A proline in a surface loop, flanked by an arginine and a glutamate, is the landmark of this site on a PcfJ domain-containing protein from Alistipes. The binder is a nanobody of 112 residues, numbered sequentially rather than by an antibody scheme. Every structure and outcome described here comes from computation, and none rests on a binding measurement.

Target sequence, possibly a single domain of the protein: MRKEDLQRKMQQAQAAEEQFRELKSRFFGISFADGTIRVRVLQSVAEHLLEGELMHHCVFTNNYYARPESLILTAQIGEQHIETIEVSLETFQIVQSRGVCNRPTAYHDRIIGLVEQNMEQIRRCASA

Starting nanobody: EVQLVESGGGLVQAGGSLRLSCVASGITIDNSPLAWYRQPPGNERDWVATIVGDVTNYADSVKGRFTVSRDNAKNTLYLQMNSLEPEDTATYYCWDSTRRIWGQGTLVTVSS

This is the structural model for those sequences.
Amino acid sequence: MRKEDLQRKMQQAQAAEEQFRELKSRFFGISFADGTIRVRVLQSVAEHLLEGELMHHCVFTNNYYARPESLILTAQIGEQHIETIEVSLETFQIVQSRGVCNRPTAYHDRIIGLVEQNMEQIRRCASA
Amino acid sequence: EVQLVESGGGLVQAGGSLRLSCVASGITIDNSPLAWYRQPPGNERDWVATIVGDVTNYADSVKGRFTVSRDNAKNTLYLQMNSLEPEDTATYYCWDSTRRIWGQGTLVTVSS
């Protein structure tokens, strides 16, 4: 059952990759850090699936990869994913930043500050 | 000047159908990623559907009932809405992802 569900989600993700690239590829490569925390834009629908699985939230199952106004980033320490961030491409504001099971982490304020300090990079890519 | 103008909204009974149009001027929509959003009264704007090339994606709440399409010759995006429910009541907006512009909206009211 869980194996079949994951396989179905992987097939869904693969089928959406071209659409996702058309919507979001101008933001690929955006990454910024404060020495410990690295924040980067998710670059594939498969990464949305992985993010949702690791963090136990609905970023993949709620189709954020297909929402043109929503840009999804992940905050990591090393290989550990610590929060998932949604930025509005209409307002360039942080809509939400959530850790495992949709809870904020001890790093929450640092992550918010880091994204806000680097919002101009996102805005510039959107204006291309 | 670039504009998106929605039309086709109105009052319809539950179970009914409407077709919304979004006419673009000042741009060609041919290969632009386009979307429909809706804003229910007193609520946030919600994503409804996206079309990129010939590929469509829908919110779960409308899948199977709504169909997005476009007519490049008329520079128009469509949303066919069938089996309408009161929860579909909202102002509907089209969105051009490349240029990041919204239309002005068209109100759909579904009565029970």
């Amino acid at each position: 059952m869980r194996k079949e569900d994951l396989q179905r989600k992987m097939q869904q993700a693969q089928a959406a990759e071209e659409q996702f690239r058309e919507l979001k590829s101008r933001f690929f490569g955006i990454s910024f850090a404060d020495g410990t925390i690295r924040v980067r834009v998710l670059q594939s629908v498969a990464e949305h699936l992985l993010e949702g699985e690791l963090m136990h939230h609905c970023v993949f199952t709620n189709n954020y990869y297909a929402r043109p106004e929503s840009l999804i980033l992940t905050a990591q320490i090393g290989e550990q994913h610590i929060e998932t961030i949604e930025v509005s491409l209409e307002t360039f504001q942080i809509v939400q930043s959530r850790g495992v099971c949709n809870r904020p982490t001890a790093y929450h304020d640092r992550i918010i500050g880091l994204v806000e300090q680097n919002m101009e990079q996102i805005r510039r890519c959107a204006s291309a | 000047e670039v504009q998106l103008v929605e039309s086709g909204g109105g009052l319809v009974q539950a179970g009914g159908s409407l077709r919304l149009s979004c006419v673009a001027s000042g741009i060609t929509i041919d290969n632009s990623p386009l979307a429909w959003y809706r804003q229910p009264p007193g609520n946030e704007r919600d994503w409804v559907a996206t079309i990129v090339g010939d590929v469509t994606n829908y919110a779960d709440s409308v899948k199977g009932r709504f169909t997005v399409s476009r007519d490049n010759a008329k520079n128009t995006l469509y949303l066919q809405m069938n089996s309408l429910e009161p929860e579909d009541t909202a102002t509907y907006y089209c969105w051009d992802s490349t240029r990041r512009i919204w239309g002005q909206g068209t109100l759909v009211t579904v009565s029970s």

That proline, the target's P68, initially lies against the binder's A35, Y37 and W95. Nearby, a target helix presents Q19, E22 and L23 to the binder's CDR2 and R26 to its CDR3. The binder's framework takes part too: W47 rests on the target's N63, A66 and R67, and R45 forms a salt bridge with the target's E90. Each step makes one substitution in the best design so far and is judged against that design.

The first step, S to T at position 97 in CDR3, leaves predicted binding essentially unchanged. The serine's backbone donates or accepts a hydrogen bond with the target's R26, whereas the threonine, larger by a methyl group, rests against the target's P68. One contact appears to offset the other, and the starting design stays.

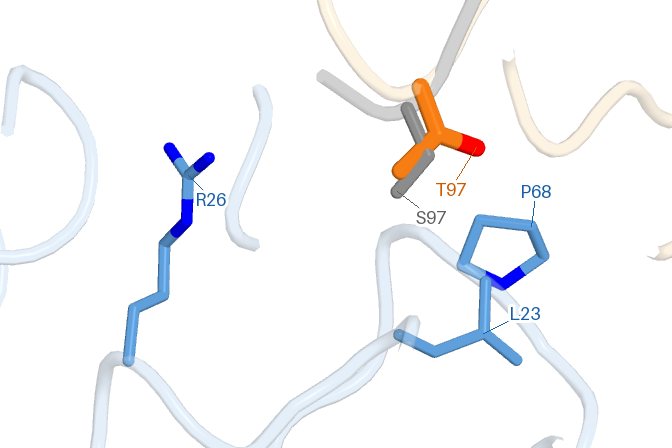
S to T at position 97 near the target's L23, R26 and P68, with the old side chain gray, the new one orange and target residues blue. Only one of the repeated predictions is pictured each time, with dashes for its possible hydrogen bonds; the text follows the consensus of the predictions, so the two can differ.

With I to W at position 51 in CDR2, predicted affinity decreases sharply. The isoleucine has no lasting contact with the target, so contacts do not explain why the variant cannot be docked reliably. The bulky ring may disturb the nanobody's own packing between T50 and V52, which both touch the target.

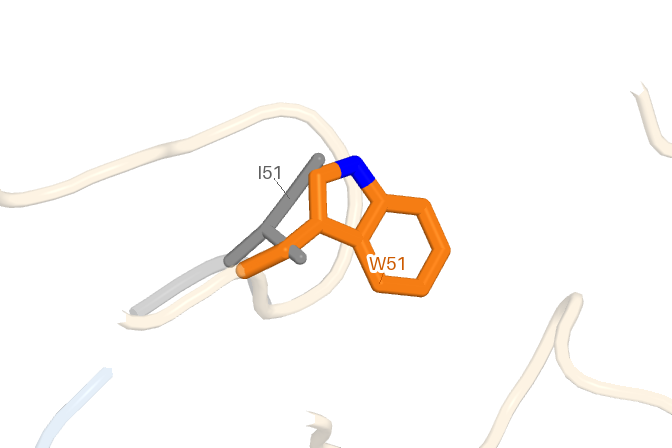
I to W at position 51, with no target residue near enough to be drawn.

S to I at position 97 is predicted to impair binding severely. Where the serine had its backbone hydrogen bond to the target's R26, the isoleucine variant yields no trustworthy complex. Since threonine is tolerated, the likely difficulty is the longer side chain rather than its branching.

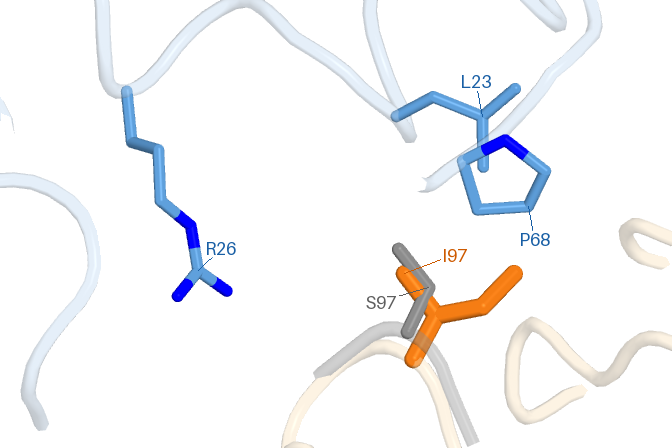
S to I at position 97, beside the target's L23, R26 and P68.

Predicted affinity increases with V to S at position 55 in CDR2. The valine simply leans on the target's Q19, while the serine hydrogen-bonds to it through both backbone and side chain. A small hydroxyl seems a better partner for the glutamine's amide than a hydrocarbon is. This variant becomes the best design so far.

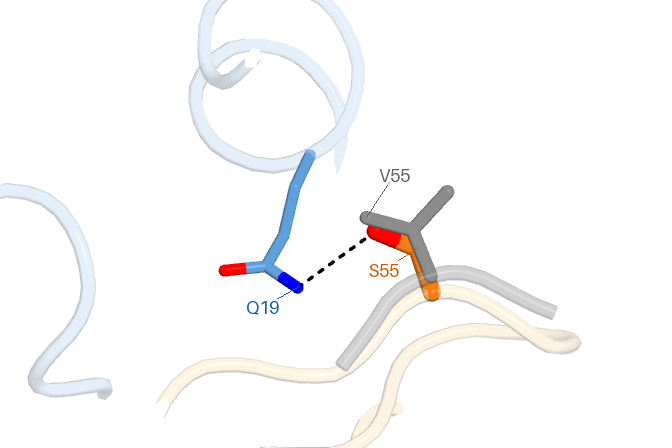
V to S at position 55, next to the target's Q19.

After T to R at position 98 in CDR3, predicted binding is about the same. Threonine and arginine alike only graze the target's R26, so the added charge has no evident partner in this complex. The threonine is retained.

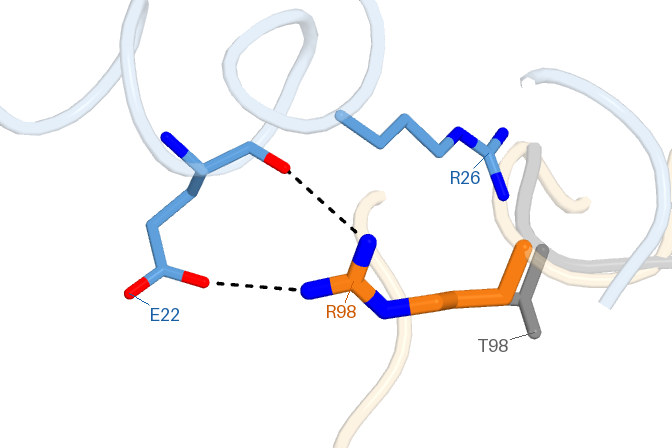
T to R at position 98, with the target's E22 and R26.

S to V at position 97 makes no appreciable difference to predicted affinity. The backbone hydrogen bond to the target's R26 gives way to nonpolar contact with its L23 and P68. Elsewhere, the binder's Y37 gains a hydrogen bond to the target's E69 but leaves P68, and the binder's S55 and W102 each lose a hydrogen bond, to Q19 and E90 respectively. Gains and losses seem to cancel, and serine stays.

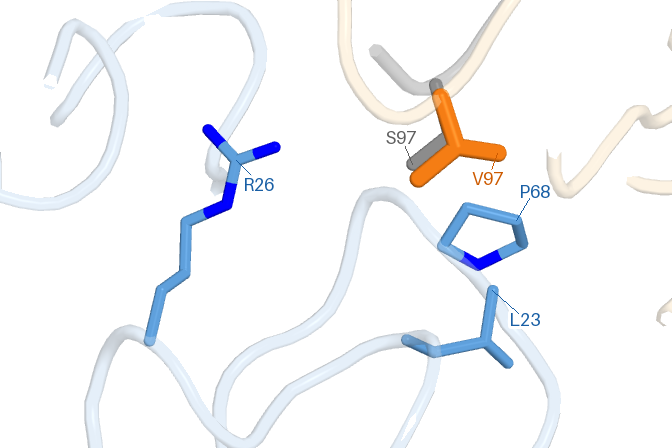
S to V at position 97, near the target's L23, R26 and P68.

The variant with R to E at position 100 in CDR3 is far less likely to bind, by the model. The arginine hydrogen-bonds to the backbone of the target's L89 and E90 and lies against its F92. With glutamate, no dependable binding arrangement emerges. A carboxylate cannot donate hydrogen bonds to backbone carbonyls, and it is probably repelled by the target's E69 and E90.

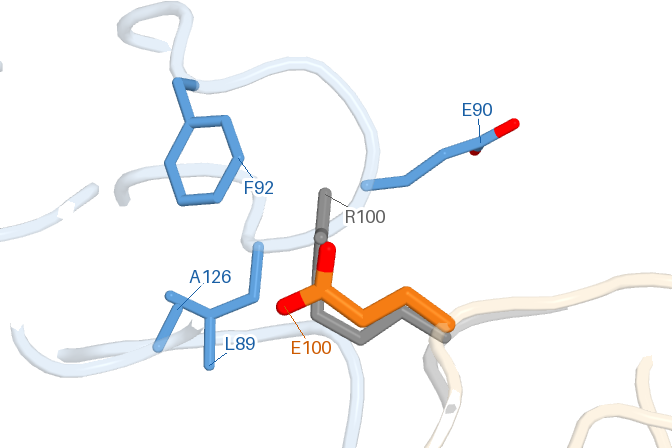
R to E at position 100, overlaid on the earlier design's pose, with the target's L89, E90, F92 and A126.

A to T at position 35 in CDR1 greatly reduces predicted binding. The alanine's methyl group sits directly against the target's P68, and the threonine variant has no well-defined placement on the target. The fit around the proline may be too close to admit a branched, partly polar side chain.

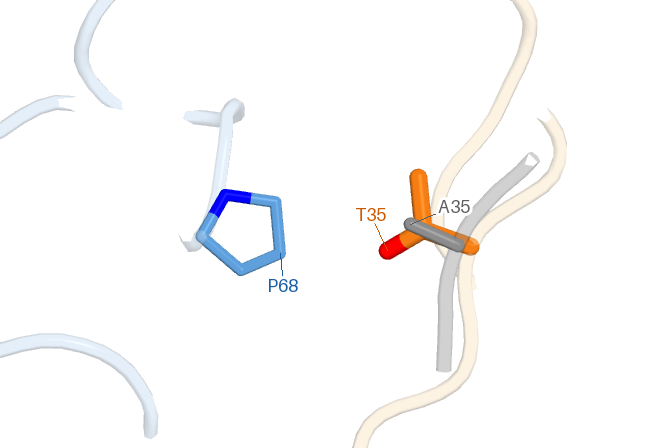
A to T at position 35, facing the target's P68.

The design carrying P to V at position 33 in CDR1 is inferior by the score. The proline touches the target's L23, and the valine keeps that contact while also reaching P68. The contacts therefore do not account for the decline. Proline's rigidity may help hold the loop in shape, and it is kept.

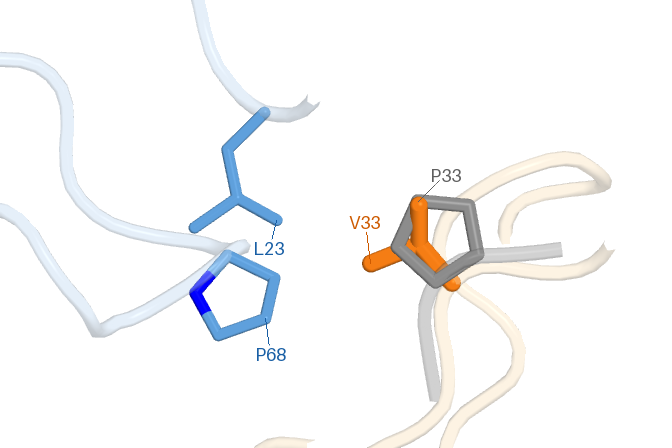
P to V at position 33, with the target's L23 and P68.

W to M at position 95 in CDR3 is predicted to improve binding. The tryptophan contacts the target's P68, while the slimmer, flexible methionine lies along both P68 and E69. The binder's T98 regains a backbone hydrogen bond to the target's R26, and its R100 forms a salt bridge with E69 and shifts its packing from the target's F92 to L89. The binder's W102 gives up its hydrogen bond to E90. Removing the rigid ring plausibly lets CDR3 settle more closely, and the methionine is carried forward.

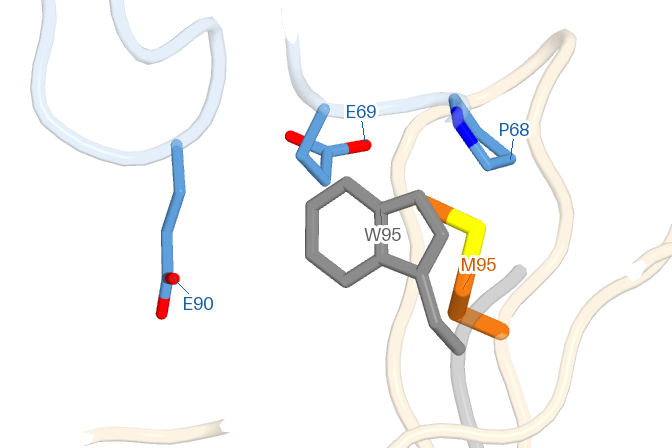
W to M at position 95, near the target's P68, E69 and E90.

When T to R at position 98 is made in the methionine-containing design, predicted affinity increases. The arginine preserves the threonine's backbone hydrogen bond to the target's R26 and adds a salt bridge with its E22. The same substitution was neutral earlier, and the only intervening change is M95, which suggests that the repositioned loop brings the charge within reach of a partner. R98 joins the best design so far.

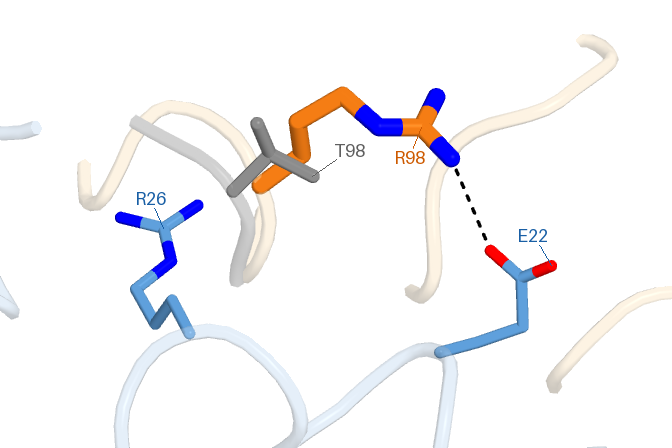
T to R at position 98 in the M95 design, with the target's E22 and R26.

N to F at position 57 in CDR2 yields a design that is superior by the score. The asparagine reaches only the target's A66, whereas the phenyl ring spreads across its A16, Q19, Y65 and A66. The ring bridges two helical segments and probably buries nonpolar surface that the small amide left exposed. This substitution is also kept.

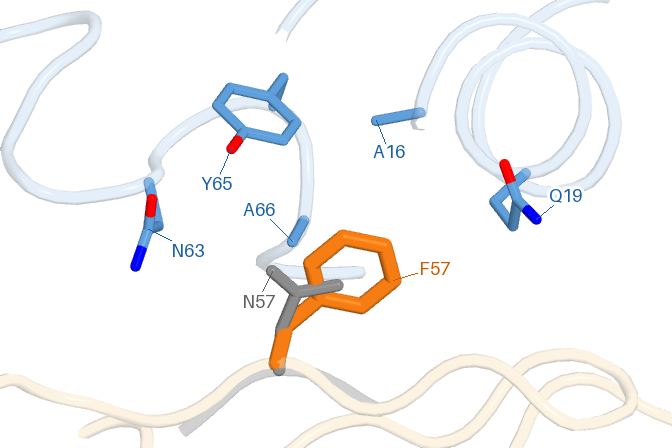
N to F at position 57, among the target's A16, Q19, N63, Y65 and A66.

Predicted binding falls steeply with V to E at position 52 in CDR2. The valine nestles against the target's Q19, E22 and L23, and the glutamate variant finds no convincing way to dock. An acid here would presumably be partly buried against the leucine and close to the like charge of E22.

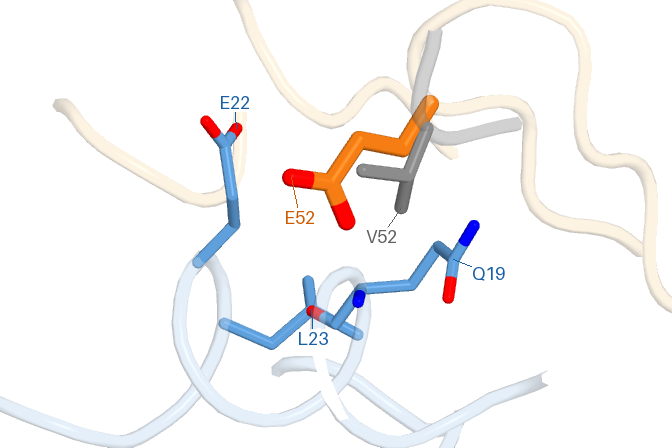
V to E at position 52, overlaid on the earlier design's pose, with the target's Q19, E22 and L23.

A to L at position 35 makes the nanobody much less likely to bind, by the model. The alanine's contact with the target's P68 is again given up for a complex that cannot be modelled with confidence. Leucine is wholly nonpolar yet fares like threonine, which points to size as the shared problem.

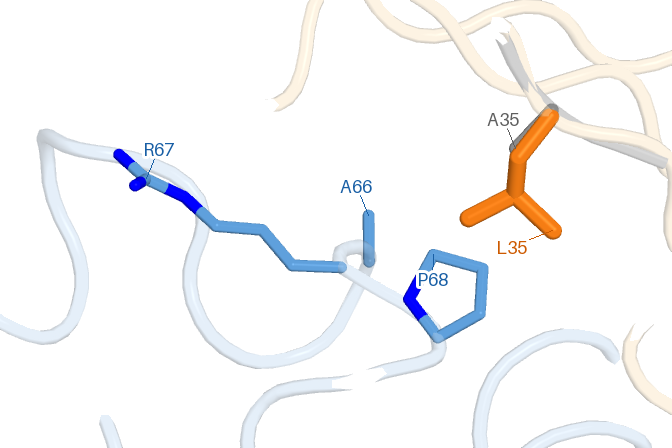
A to L at position 35, overlaid on the earlier design's pose, with the target's A66, R67 and P68.

With R to E at position 98, predicted binding is reduced. Both residues make the backbone hydrogen bond to the target's R26, and the arginine's salt bridge with E22 is not evident in this comparison, so direct contacts do not separate them. A negative charge near the target's E22 may still be less favorable than a positive one. Arginine remains.

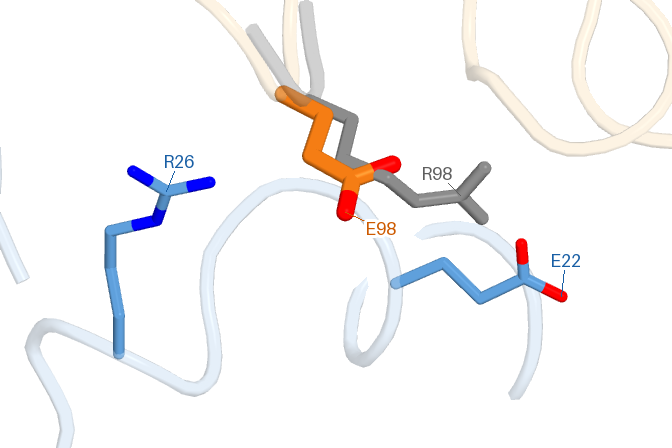
R to E at position 98, beside the target's E22 and R26.

F to Y at position 57 leaves predicted affinity roughly where it was. Either ring covers the target's A16, Q19, Y65 and A66, and the hydroxyl adds no hydrogen bond. The aromatic surface appears to be what counts, and phenylalanine stays.

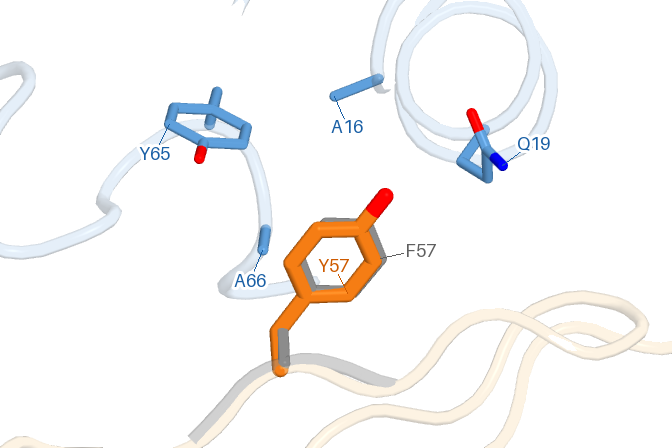
F to Y at position 57, against the target's A16, Q19, Y65 and A66.

T to V at position 50 in CDR2 is predicted to impair binding greatly. The threonine touches the target's L23 and hydrogen-bonds to the backbone of its A66, while the valine variant has no reliable bound structure. Valine is nearly the same shape with a methyl in place of the hydroxyl, so the lost hydrogen bond is the likely cause.

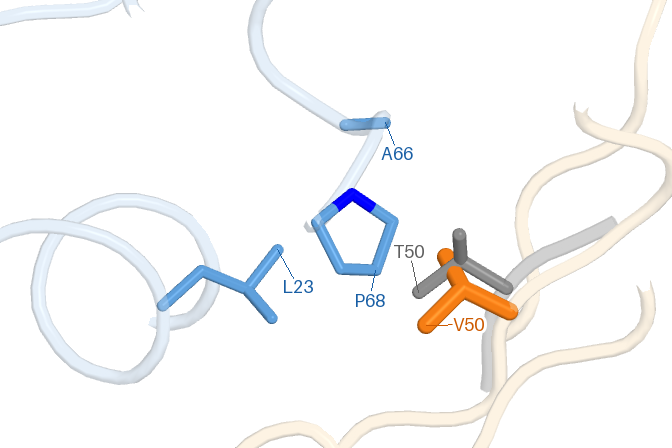
T to V at position 50, with the target's L23, A66 and P68.

Predicted affinity decreases substantially with R to P at position 100. Although it lies near the like-charged R26 of the target, the arginine forms a salt bridge with E69, hydrogen-bonds to the backbone of L89 and rests on L89 and A126. Proline maintains none of these contacts, and the binder's R98 also loses its backbone hydrogen bond to R26. As with glutamate, the long, positive side chain seems hard to replace, and proline may also bend the loop.

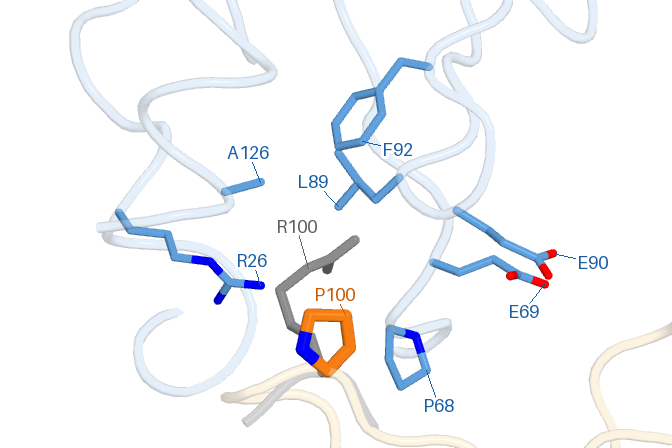
R to P at position 100, with the target's R26, P68, E69, L89, E90, F92 and A126.

The variant with V to P at position 52 is far inferior by the score. Of the valine's partners on the target, Q19, E22 and L23, proline keeps only Q19. The binder's T50 also parts from L23, and its F57 from Q19. Proline is nonpolar too, so the loss suggests that shape and backbone geometry matter here as well as charge.

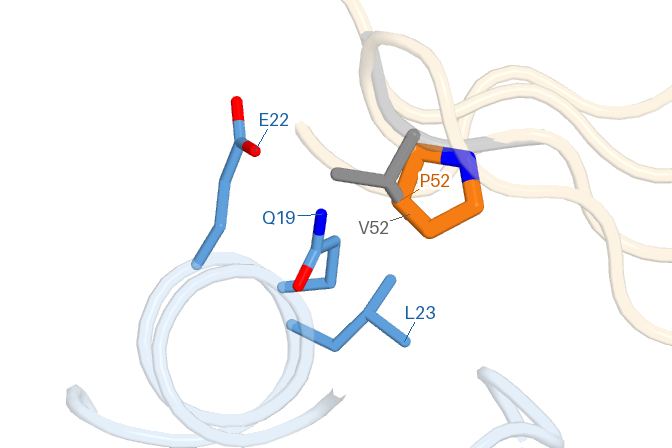
V to P at position 52, near the target's Q19, E22 and L23.

The best design overall combines V to S at position 55, N to F at position 57, W to M at position 95 and T to R at position 98. Its predicted binding is greatly improved over the start, and its interface is modelled with confidence.

Final nanobody: EVQLVESGGGLVQAGGSLRLSCVASGITIDNSPLAWYRQPPGNERDWVATIVGDSTFYADSVKGRFTVSRDNAKNTLYLQMNSLEPEDTATYYCMDSRRRIWGQGTLVTVSS

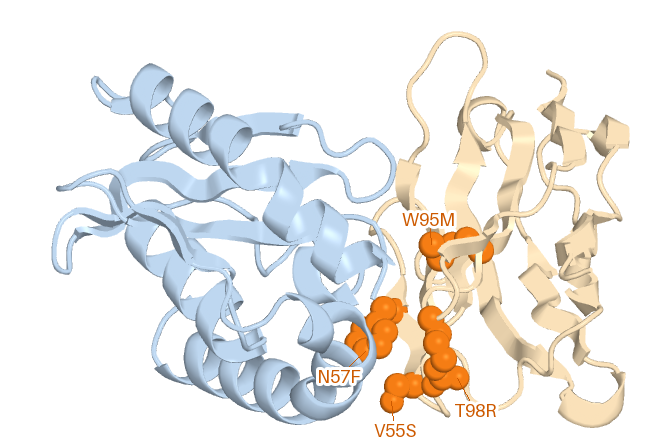
The whole final complex, with the target pale blue, the binder pale orange and the side chains that differ from the start as orange spheres.

Around the target's P68, the predictions favor a close, uncrowded fit: alanine at binder position 35, flexible methionine at 95 and nothing larger than threonine or valine at 97. Along the target's helix, they favor proline at binder position 33 and valine at 52 against L23, with serine at 55 to hydrogen-bond with Q19. Binder position 57 does best with an aromatic ring over the target's A16, Q19, Y65 and A66, and position 50 with a hydroxyl for the backbone of A66.

The target's acidic residues favor arginine at binder position 100, paired with E69, and, once M95 is present, at 98 near E22, although that salt bridge is absent from the final model. The binder's framework residues Y37, R45, W47 and W102 also contribute contacts but were not varied. The predictions argue against added bulk at binder positions 35 and 51, isoleucine at 97, valine at 33 or 50, glutamate at 52, 98 or 100, and proline at 52 or 100.